Designing a nanobody against an HPr-rel-A system PqqD family protein

The surface covered by the binder spanned several strands, nearby loops and a helical face of the target, an HPr-rel-A system PqqD family protein from Ignavibacteriota. All structures here were computed, so every effect on binding is a prediction rather than a measurement.

Target sequence: MLNISIPKNLAVSDSGFLFLTSTGETFTLNEIGHFIFKQFQQNGTLEDVKKKVVQEYDVDPASLEKDLDDFIGQLKAYNLVETK

Starting nanobody: QVQLQESGGGLVQPGGSLRLSCAASGFTIDDHALSWVRQAPGEGREWVSGISGGDGRTDYADSVKGRFTIARDNVKNTLYLLMDSLKSDDTAVYYCAKLREIGFGGSSYTASSWGQGTQVTVSS

Here is the predicted structure of the unmutated complex.
């Protein structure tokens, strides 16, 4: 089971602004990205996230797996999430 | 080439007000997320406020919420930080930054940029 956790050195605003205190790098998330990130902050599973995204947004379910994997990959690459 | 130039810092009394400016070139500020970040002497950097590209959603660190206002002027291509009710804890070098956007569905741009900073000193 893949666990997504938020690094302790990351400050996250309610509107989706991200700040890494260790490097000074700042980031923003688009609307759907921010929605997904909030689920990770609340310890949501990937399966729960997929269900909620389909419920809240007009996304193609056939592409959802790839798009979510790509998004998580980007977050990991910038040290914005940790996985186990 | 992306460039950001901060100005408007200075010495101000507690309770006073100040407006910081960040003149941008090499990009259109309403197309990108921007933020203000500050660094007090001997401390790490602290995120202060941000404004999203396009729709202009704003947010603030709890330490400045209700006292600071982020704004942009698309005609002048300039970002502002309006600071009211200043406290000694607000003393810092303030930087504006162009943020990386990371998005579901592949919207992303490369490295963030920021300027040289402007000093704000709040002392009685």
């Amino acid at each position: 089971m893949l666990n997504i956790s938020i690094p302790k050195n990351l400050a996250v605003s309610d509107s989706g602004f991200l700040f890494l205190t260790s490097t000074g790098e700042t980031f923003t998330l688009n609307e759907i990205g921010h929605f997904i990130f909030k689920q990770f902050q609340q310890n949501g599973t990937l399966e729960d996230v997929k269900k909620k995204v389909v419920q809240e947004y007009d996304v193609d379910p056939a592409s959802l797996e790839k798009d979510l994997d790509d998004f998580i990959g980007q977050l990991k690459a910038y040290n914005l999430v940790e996985t186990k | 080439q992306v460039q950001l130039q901060e100005s408007g810092g200075g010495l101000v009394q507690p309770g006073g007000s100040l407006r910081l400016s960040c003149a941008a070139s090499g990009f259109t500020i309403d197309d990108h997320a921007l933020s203000w970040v500050r660094q007090a002497p001997g401390e790490g950097r602290e995120w202060v406020s941000g404004i999203s590209g396009g729709d202009g959603r704003t947010d603030y660190a709890d330490s400045v919420k209700g006292r600071f206002t982020i704004a942009r002027d698309n005609v002048k291509n300039t970002l502002y930080l309006l600071m009211d009710s200043l406290k000694s804890d607000d003393t810092a070098v303030y930087y504006c930054a162009k943020l990386r956007e990371i998005g579901f569905g592949g919207s992303s741009y490369t490295a963030s940029s920021w300027g040289q900073g402007t000093q704000v000193t709040v002392s009685s």

Residues are numbered sequentially along each chain, not by an antibody convention. Each variant carried substitutions in the template, meaning the best nanobody so far.

D59Y replaced an aspartate in CDR2, the second binding loop, whose contacts were unknown because the starting nanobody could not be placed reliably on the target. In the model, it rendered the binder less sticky toward the target. The variant's placement was also uncertain, leaving the loss unexplained.

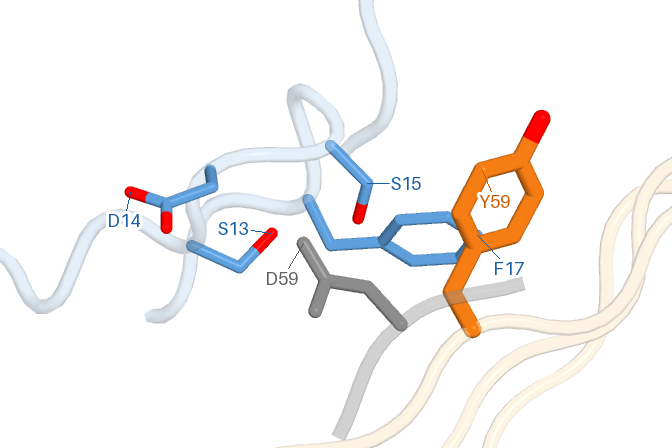
D59Y near target Ser13, Ser15 and Phe17, with the old side chain gray, the new one orange and target residues blue. In every panel, a dashed line is a polar contact in that particular model; the discussion ignores those that don't recur across predictions.

D59R/L99Q/G103T altered the same aspartate and two CDR3 residues, all without known partners. Applied to the template, it was predicted to disfavor binding. No dependable pose emerged, and no single substitution could be blamed.

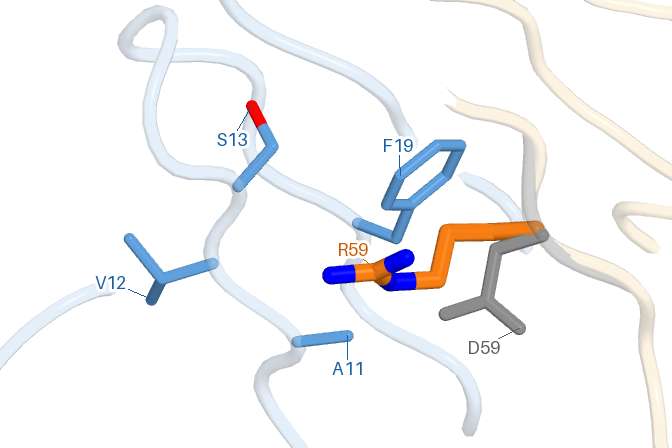
D59R near target Ser13 and Phe19, with the old binder overlaid on the new pose.

L99M exchanged a leucine with undefined contacts for a more flexible hydrophobic residue. Introduced into the binder, it left the computed affinity roughly conserved. The pose remained unsettled, and the template was kept.

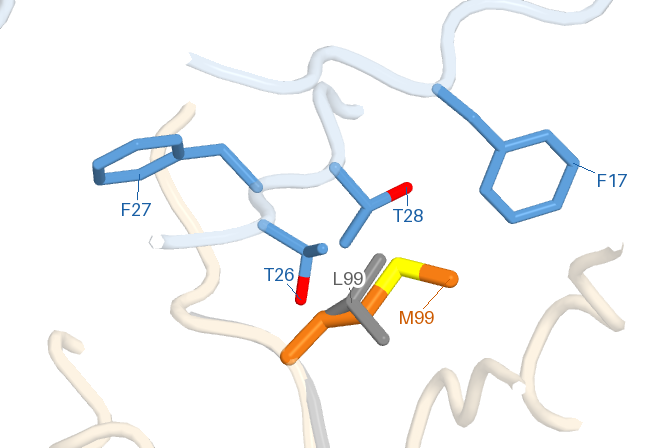
L99M near target Phe17, Thr26, Phe27 and Thr28.

D59L/R100L replaced two charged binder residues, neither with established contacts. Our calculations indicated that it disfavored complex formation. Without a trustworthy pose, the cause stayed unclear.

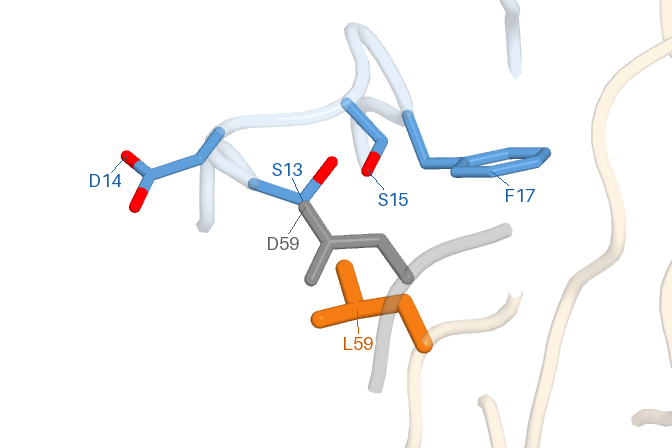
D59L near target Ser13, Asp14, Ser15 and Phe17.

L99W/S112H put rings at two CDR3 positions whose partners were unknown. If the binder took on this pair, its engagement was expected to be impaired. Again, there were no reliable contacts to interpret.

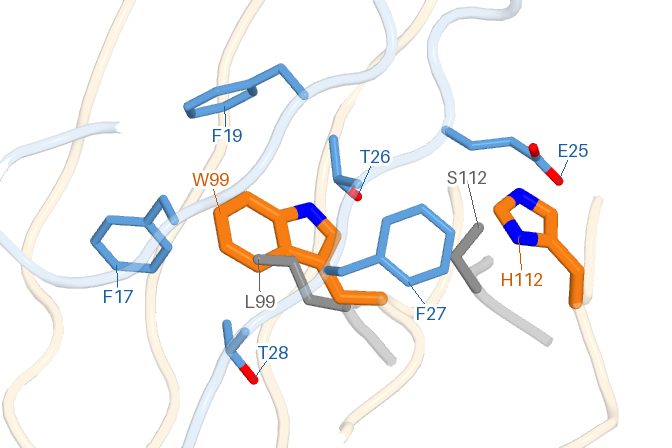
L99W/S112H near target Phe17, Glu25, Thr26 and Phe27.

L99H replaced the still unplaced binder Leu99 with histidine. It rendered the modeled binder stickier and became the template. The nanobody now had a credible pose, with His99 lying against target Phe17, Thr26, Phe27 and Thr28 and hydrogen bonding to the Phe27 backbone. Histidine probably suited this strand because its compact ring can both pack and form a hydrogen bond, which leucine's side chain cannot offer.

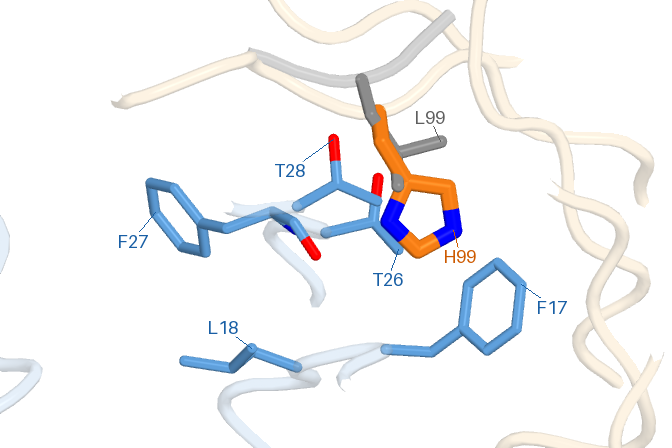
L99H near target Phe17, Thr26, Phe27 and Thr28.

H99L/G103A removed that histidine and enlarged binder Gly103, which had grazed target Asn30, Phe71 and Gln74. Applied to the template, it disfavored predicted binding. The pose became uncertain again, consistent with losing the histidine's hydrogen bond, although alanine may have contributed.

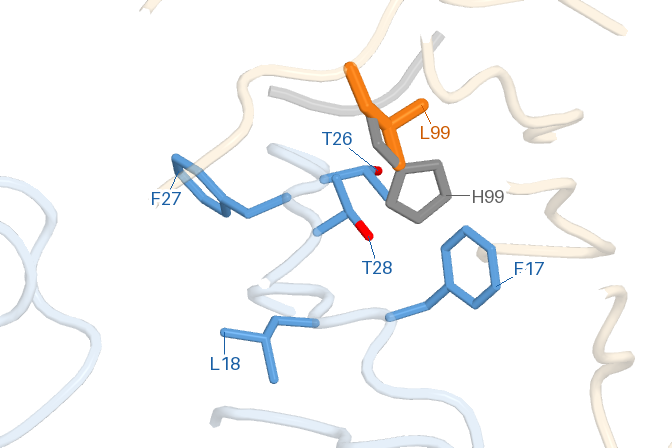
H99L near target Phe17, Thr26, Phe27 and Thr28.

G50I/E101Q/I102S changed binder Gly50 and Glu101, which had brushed target Phe17 and Thr28, respectively. It also replaced Ile102, which had nestled among target Phe27, Leu29, Phe71, Gln74 and Tyr78 while pairing its backbone with those of Thr28 and Asn30. Together, the substitutions gave a severely compromised computed affinity. No reliable pose survived, plausibly in part because small, polar serine could not fill that largely hydrophobic pocket.

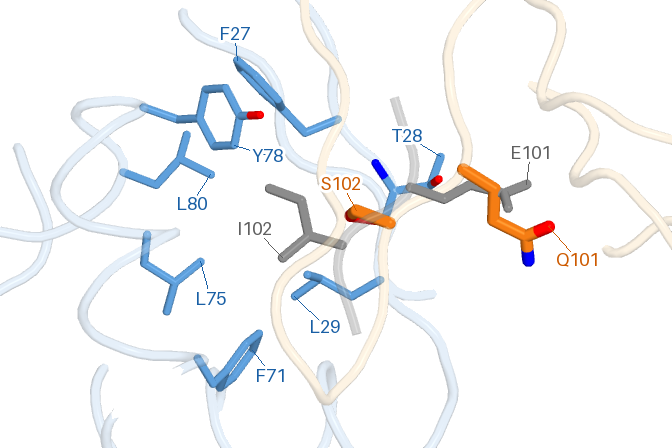
E101Q/I102S near target Phe27, Thr28, Leu29, Phe71 and Tyr78.

I102T/G103P changed the same pocket-filling isoleucine and its lightly engaged glycine neighbor. Our calculations indicated that it strongly disfavored complex formation. The binder could not be placed with confidence. Threonine's polarity or proline's backbone restriction could each have been responsible.

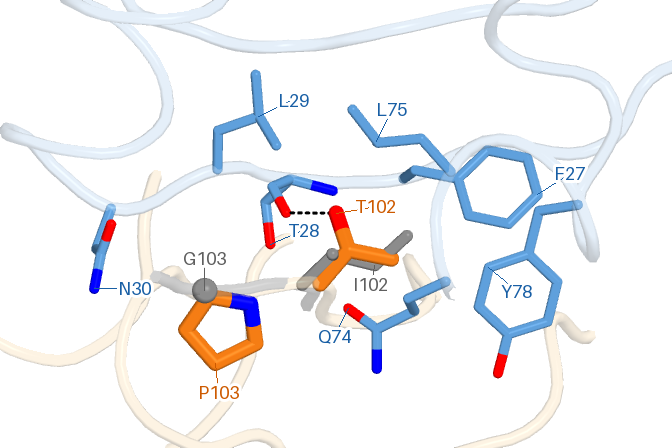
I102T/G103P near target Phe27, Leu29, Asn30 and Tyr78.

G50Y/G103I enlarged two binder glycines, one skimming target Phe17 and the other Asn30, Phe71 and Gln74. With this pair, engagement was predicted to be greatly impaired. Crowding was a possible cause, but there was no dependable pose to confirm it.

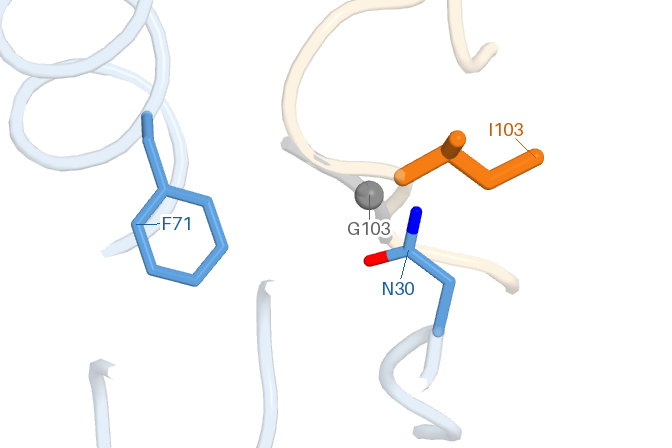
G103I near target Asn30 and Phe71.

S52R lengthened a CDR2 serine that had only just reached target Phe17. It rendered the modeled binder about as sticky as before and was not retained. Arginine rested against Phe17, but that added contact brought no apparent benefit.

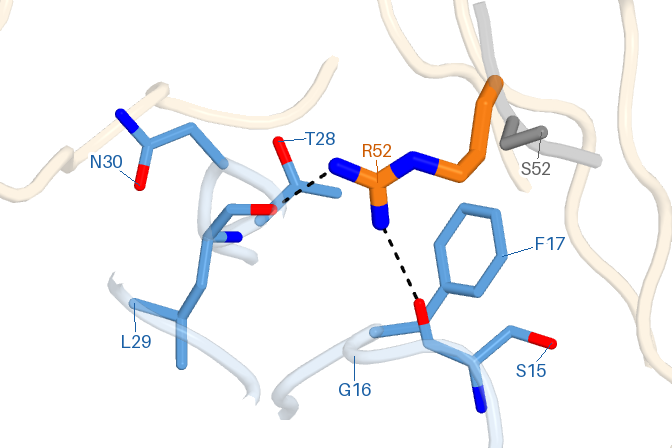
S52R near target Ser15, Phe17 and Leu29.

T58I/Y109G/S112E changed three binder residues with marginal contacts: Thr58 with target Ser15, Tyr109 with target Gln74, and Ser112 with target Glu25 and Thr26. Applied to the template, it strongly favored predicted binding, and all three were carried forward. Binder Glu112 hydrogen bonded to the side chain and backbone of target Thr26, while lying against the similarly charged Glu25. Ile58 remained peripheral, and Gly109 had no lasting contact. Binder Glu101 settled onto target Thr28, while binder Arg45 lost contacts with target Phe19 and Thr23, and binder Trp47 with target Ser13. The new hydrogen bonds may have outweighed these costs, although no substitution was tested alone.

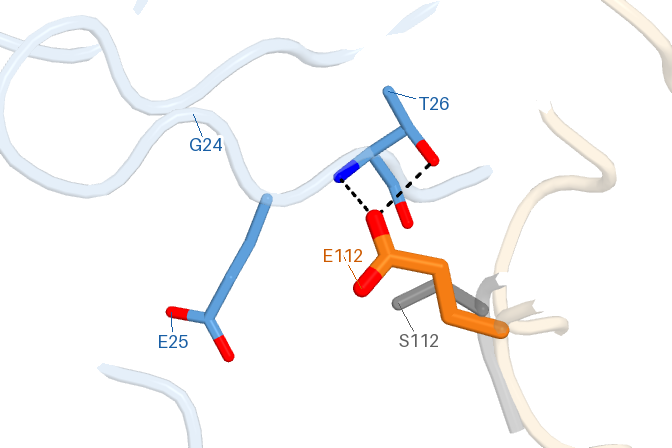
S112E near target Gly24, Glu25 and Thr26.

F104Y/S107Y altered binder Phe104, which had rested on the target's helical Ile32, Ile36, Leu64, Asp67, Leu68 and Phe71. Both its backbone and binder Ser107 had hydrogen bonded to target Asn30. Introduced together, the substitutions improved computed affinity and entered the template. Tyr104 kept those contacts except Leu64, and Tyr107 packed against Asn30 instead of bonding to it. Binder Arg100 lost a hydrogen bond to target Tyr78, and binder Ile102 lost packing with target Phe27 and Phe71. These contacts did not readily explain the gain.

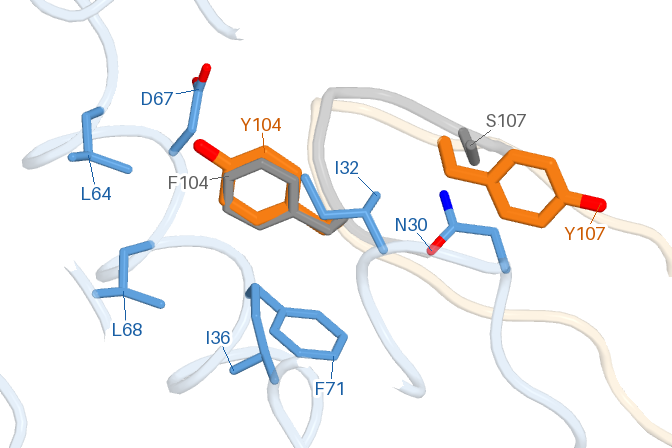
F104Y/S107Y near target Asn30, Ile32, Asp67 and Phe71.

G109F/T110I changed two CDR3 residues that had no persistent target contact. Our calculations indicated that it strongly disfavored complex formation. Phe109 reached target Gln74 and Tyr78, Ile110 stayed unengaged, and binder Tyr104 regained target Leu64. Binder Glu112 also came close to target Glu25 again. Repulsion or lost glycine flexibility might have outweighed the added packing.

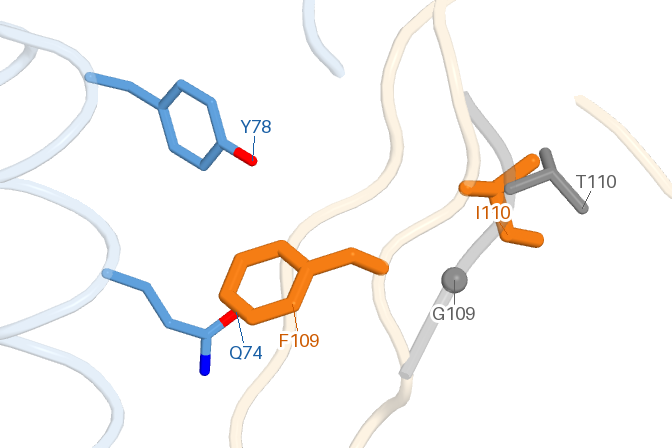
G109F/T110I near target Gln74 and Tyr78, with the old binder overlaid on the new pose.

H99Y replaced the histidine that had contacted target Phe17, Thr26, Phe27 and Thr28. If the binder took it on, engagement was expected to be impaired. Tyrosine touched the same residues but lacked the hydrogen bond to the Phe27 backbone, suggesting that a ring alone was insufficient. Binder Ala33 also lost contact with target Phe17, and binder Ile102 with target Gln74.

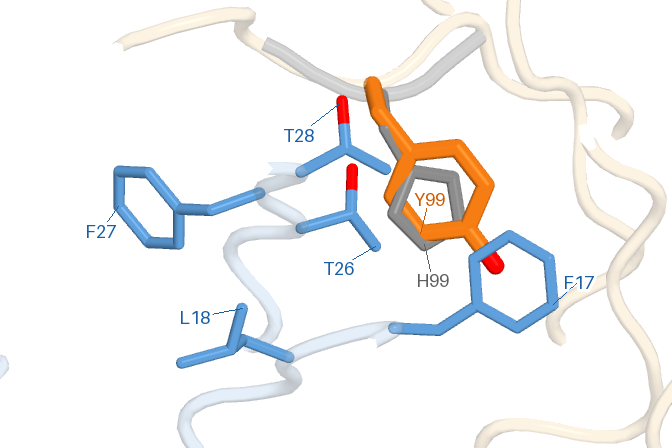
H99Y near target Phe17, Thr26, Phe27 and Thr28.

S52R/Y104R replaced the serine at the edge of target Phe17 and the tyrosine seated on the target's helices. It rendered the modeled binder far less sticky. Arg52 packed against target Ser15 and Phe17 and bonded to the Ser15 and Leu29 backbones, while binder Ile102 regained target Phe27 and Phe71. Arg104, however, retained only target Ile32. Since S52R alone had been neutral in an earlier template, putting a charge on the mostly hydrophobic helical patch was the likelier cause.

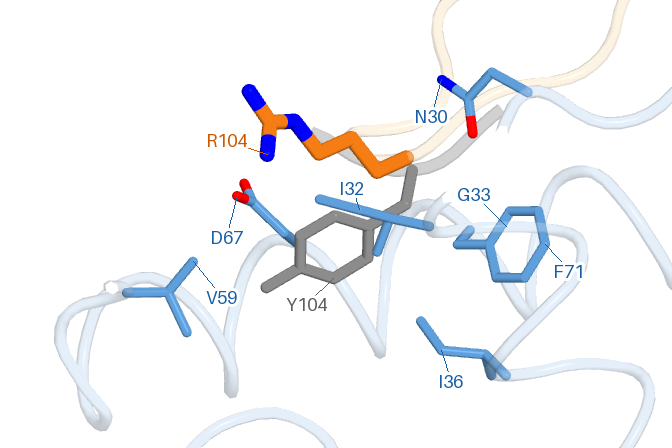
Y104R near target Asn30, Ile32, Ile36, Asp67 and Phe71.

G103R/S108V changed binder Gly103, whose backbone by now hydrogen bonded to target Gln74, and binder Ser108, which had no stable partner. Applied to the template, it favored predicted binding and was kept. Arg103 preserved that bond and leaned on target Asn30 as binder Tyr107 let go, while Val108 remained unengaged. Binder Arg100 recovered its bond to target Tyr78, and binder Ile102 its packing with target Phe27 and Phe71. The pair may have seated the loop better, though their contributions could not be separated.

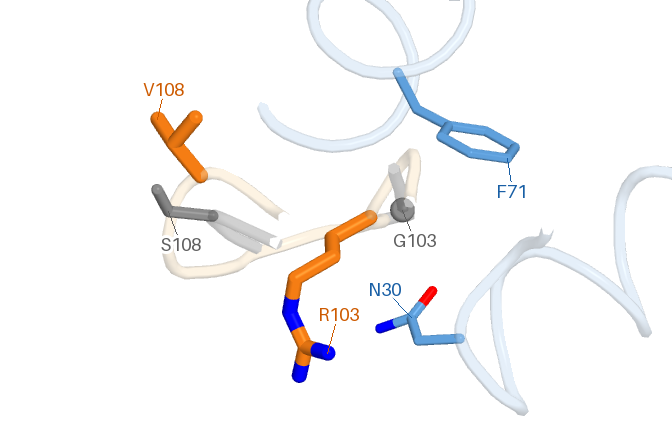
G103R/S108V with target Asn30 and Phe71.

The best design overall carried T58I/L99H/G103R/F104Y/S107Y/S108V/Y109G/S112E. It had a confidently modeled interface and was predicted to bind far better than the starting nanobody.

Final sequence: QVQLQESGGGLVQPGGSLRLSCAASGFTIDDHALSWVRQAPGEGREWVSGISGGDGRIDYADSVKGRFTIARDNVKNTLYLLMDSLKSDDTAVYYCAKHREIRYGGYVGTAESWGQGTQVTVSS

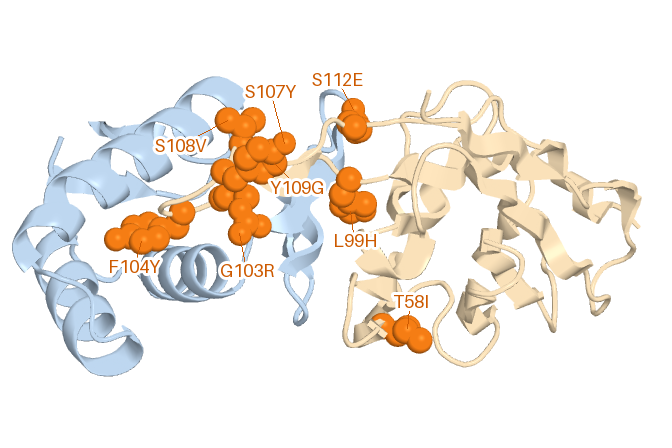
The final complex, with the target pale blue, the binder pale orange and side chains that differ from the start as orange spheres.

Taken together, the predictions favored a CDR3 that paired its backbone with target Thr26, Thr28 and Asn30, here through binder Arg100 and Ile102. Along that loop, they favored histidine at 99 to bond with the target's Phe27 backbone, a hydrophobic isoleucine at 102 between strand and helix, and an aromatic ring at 104 on the helices. Glutamate at 112 and arginine at 103 accompanied gains, but only alongside other substitutions. Outside CDR3, binder Asp59 hydrogen bonded to target Ser13, Asp14 and Ser15, while framework Val37 and Trp47 covered target Phe19, with Trp47 also meeting Phe17.

The predictions argued against replacing binder Asp59 or His99, making 102 polar, or putting arginine at 104. Bulk at 50 or 109 was also suspect, although most of these warnings came from combined substitutions. Extra contact did not reliably improve modeled binding, which appeared to depend more on keeping the strand's hydrogen bonds and the hydrophobic patches satisfied together.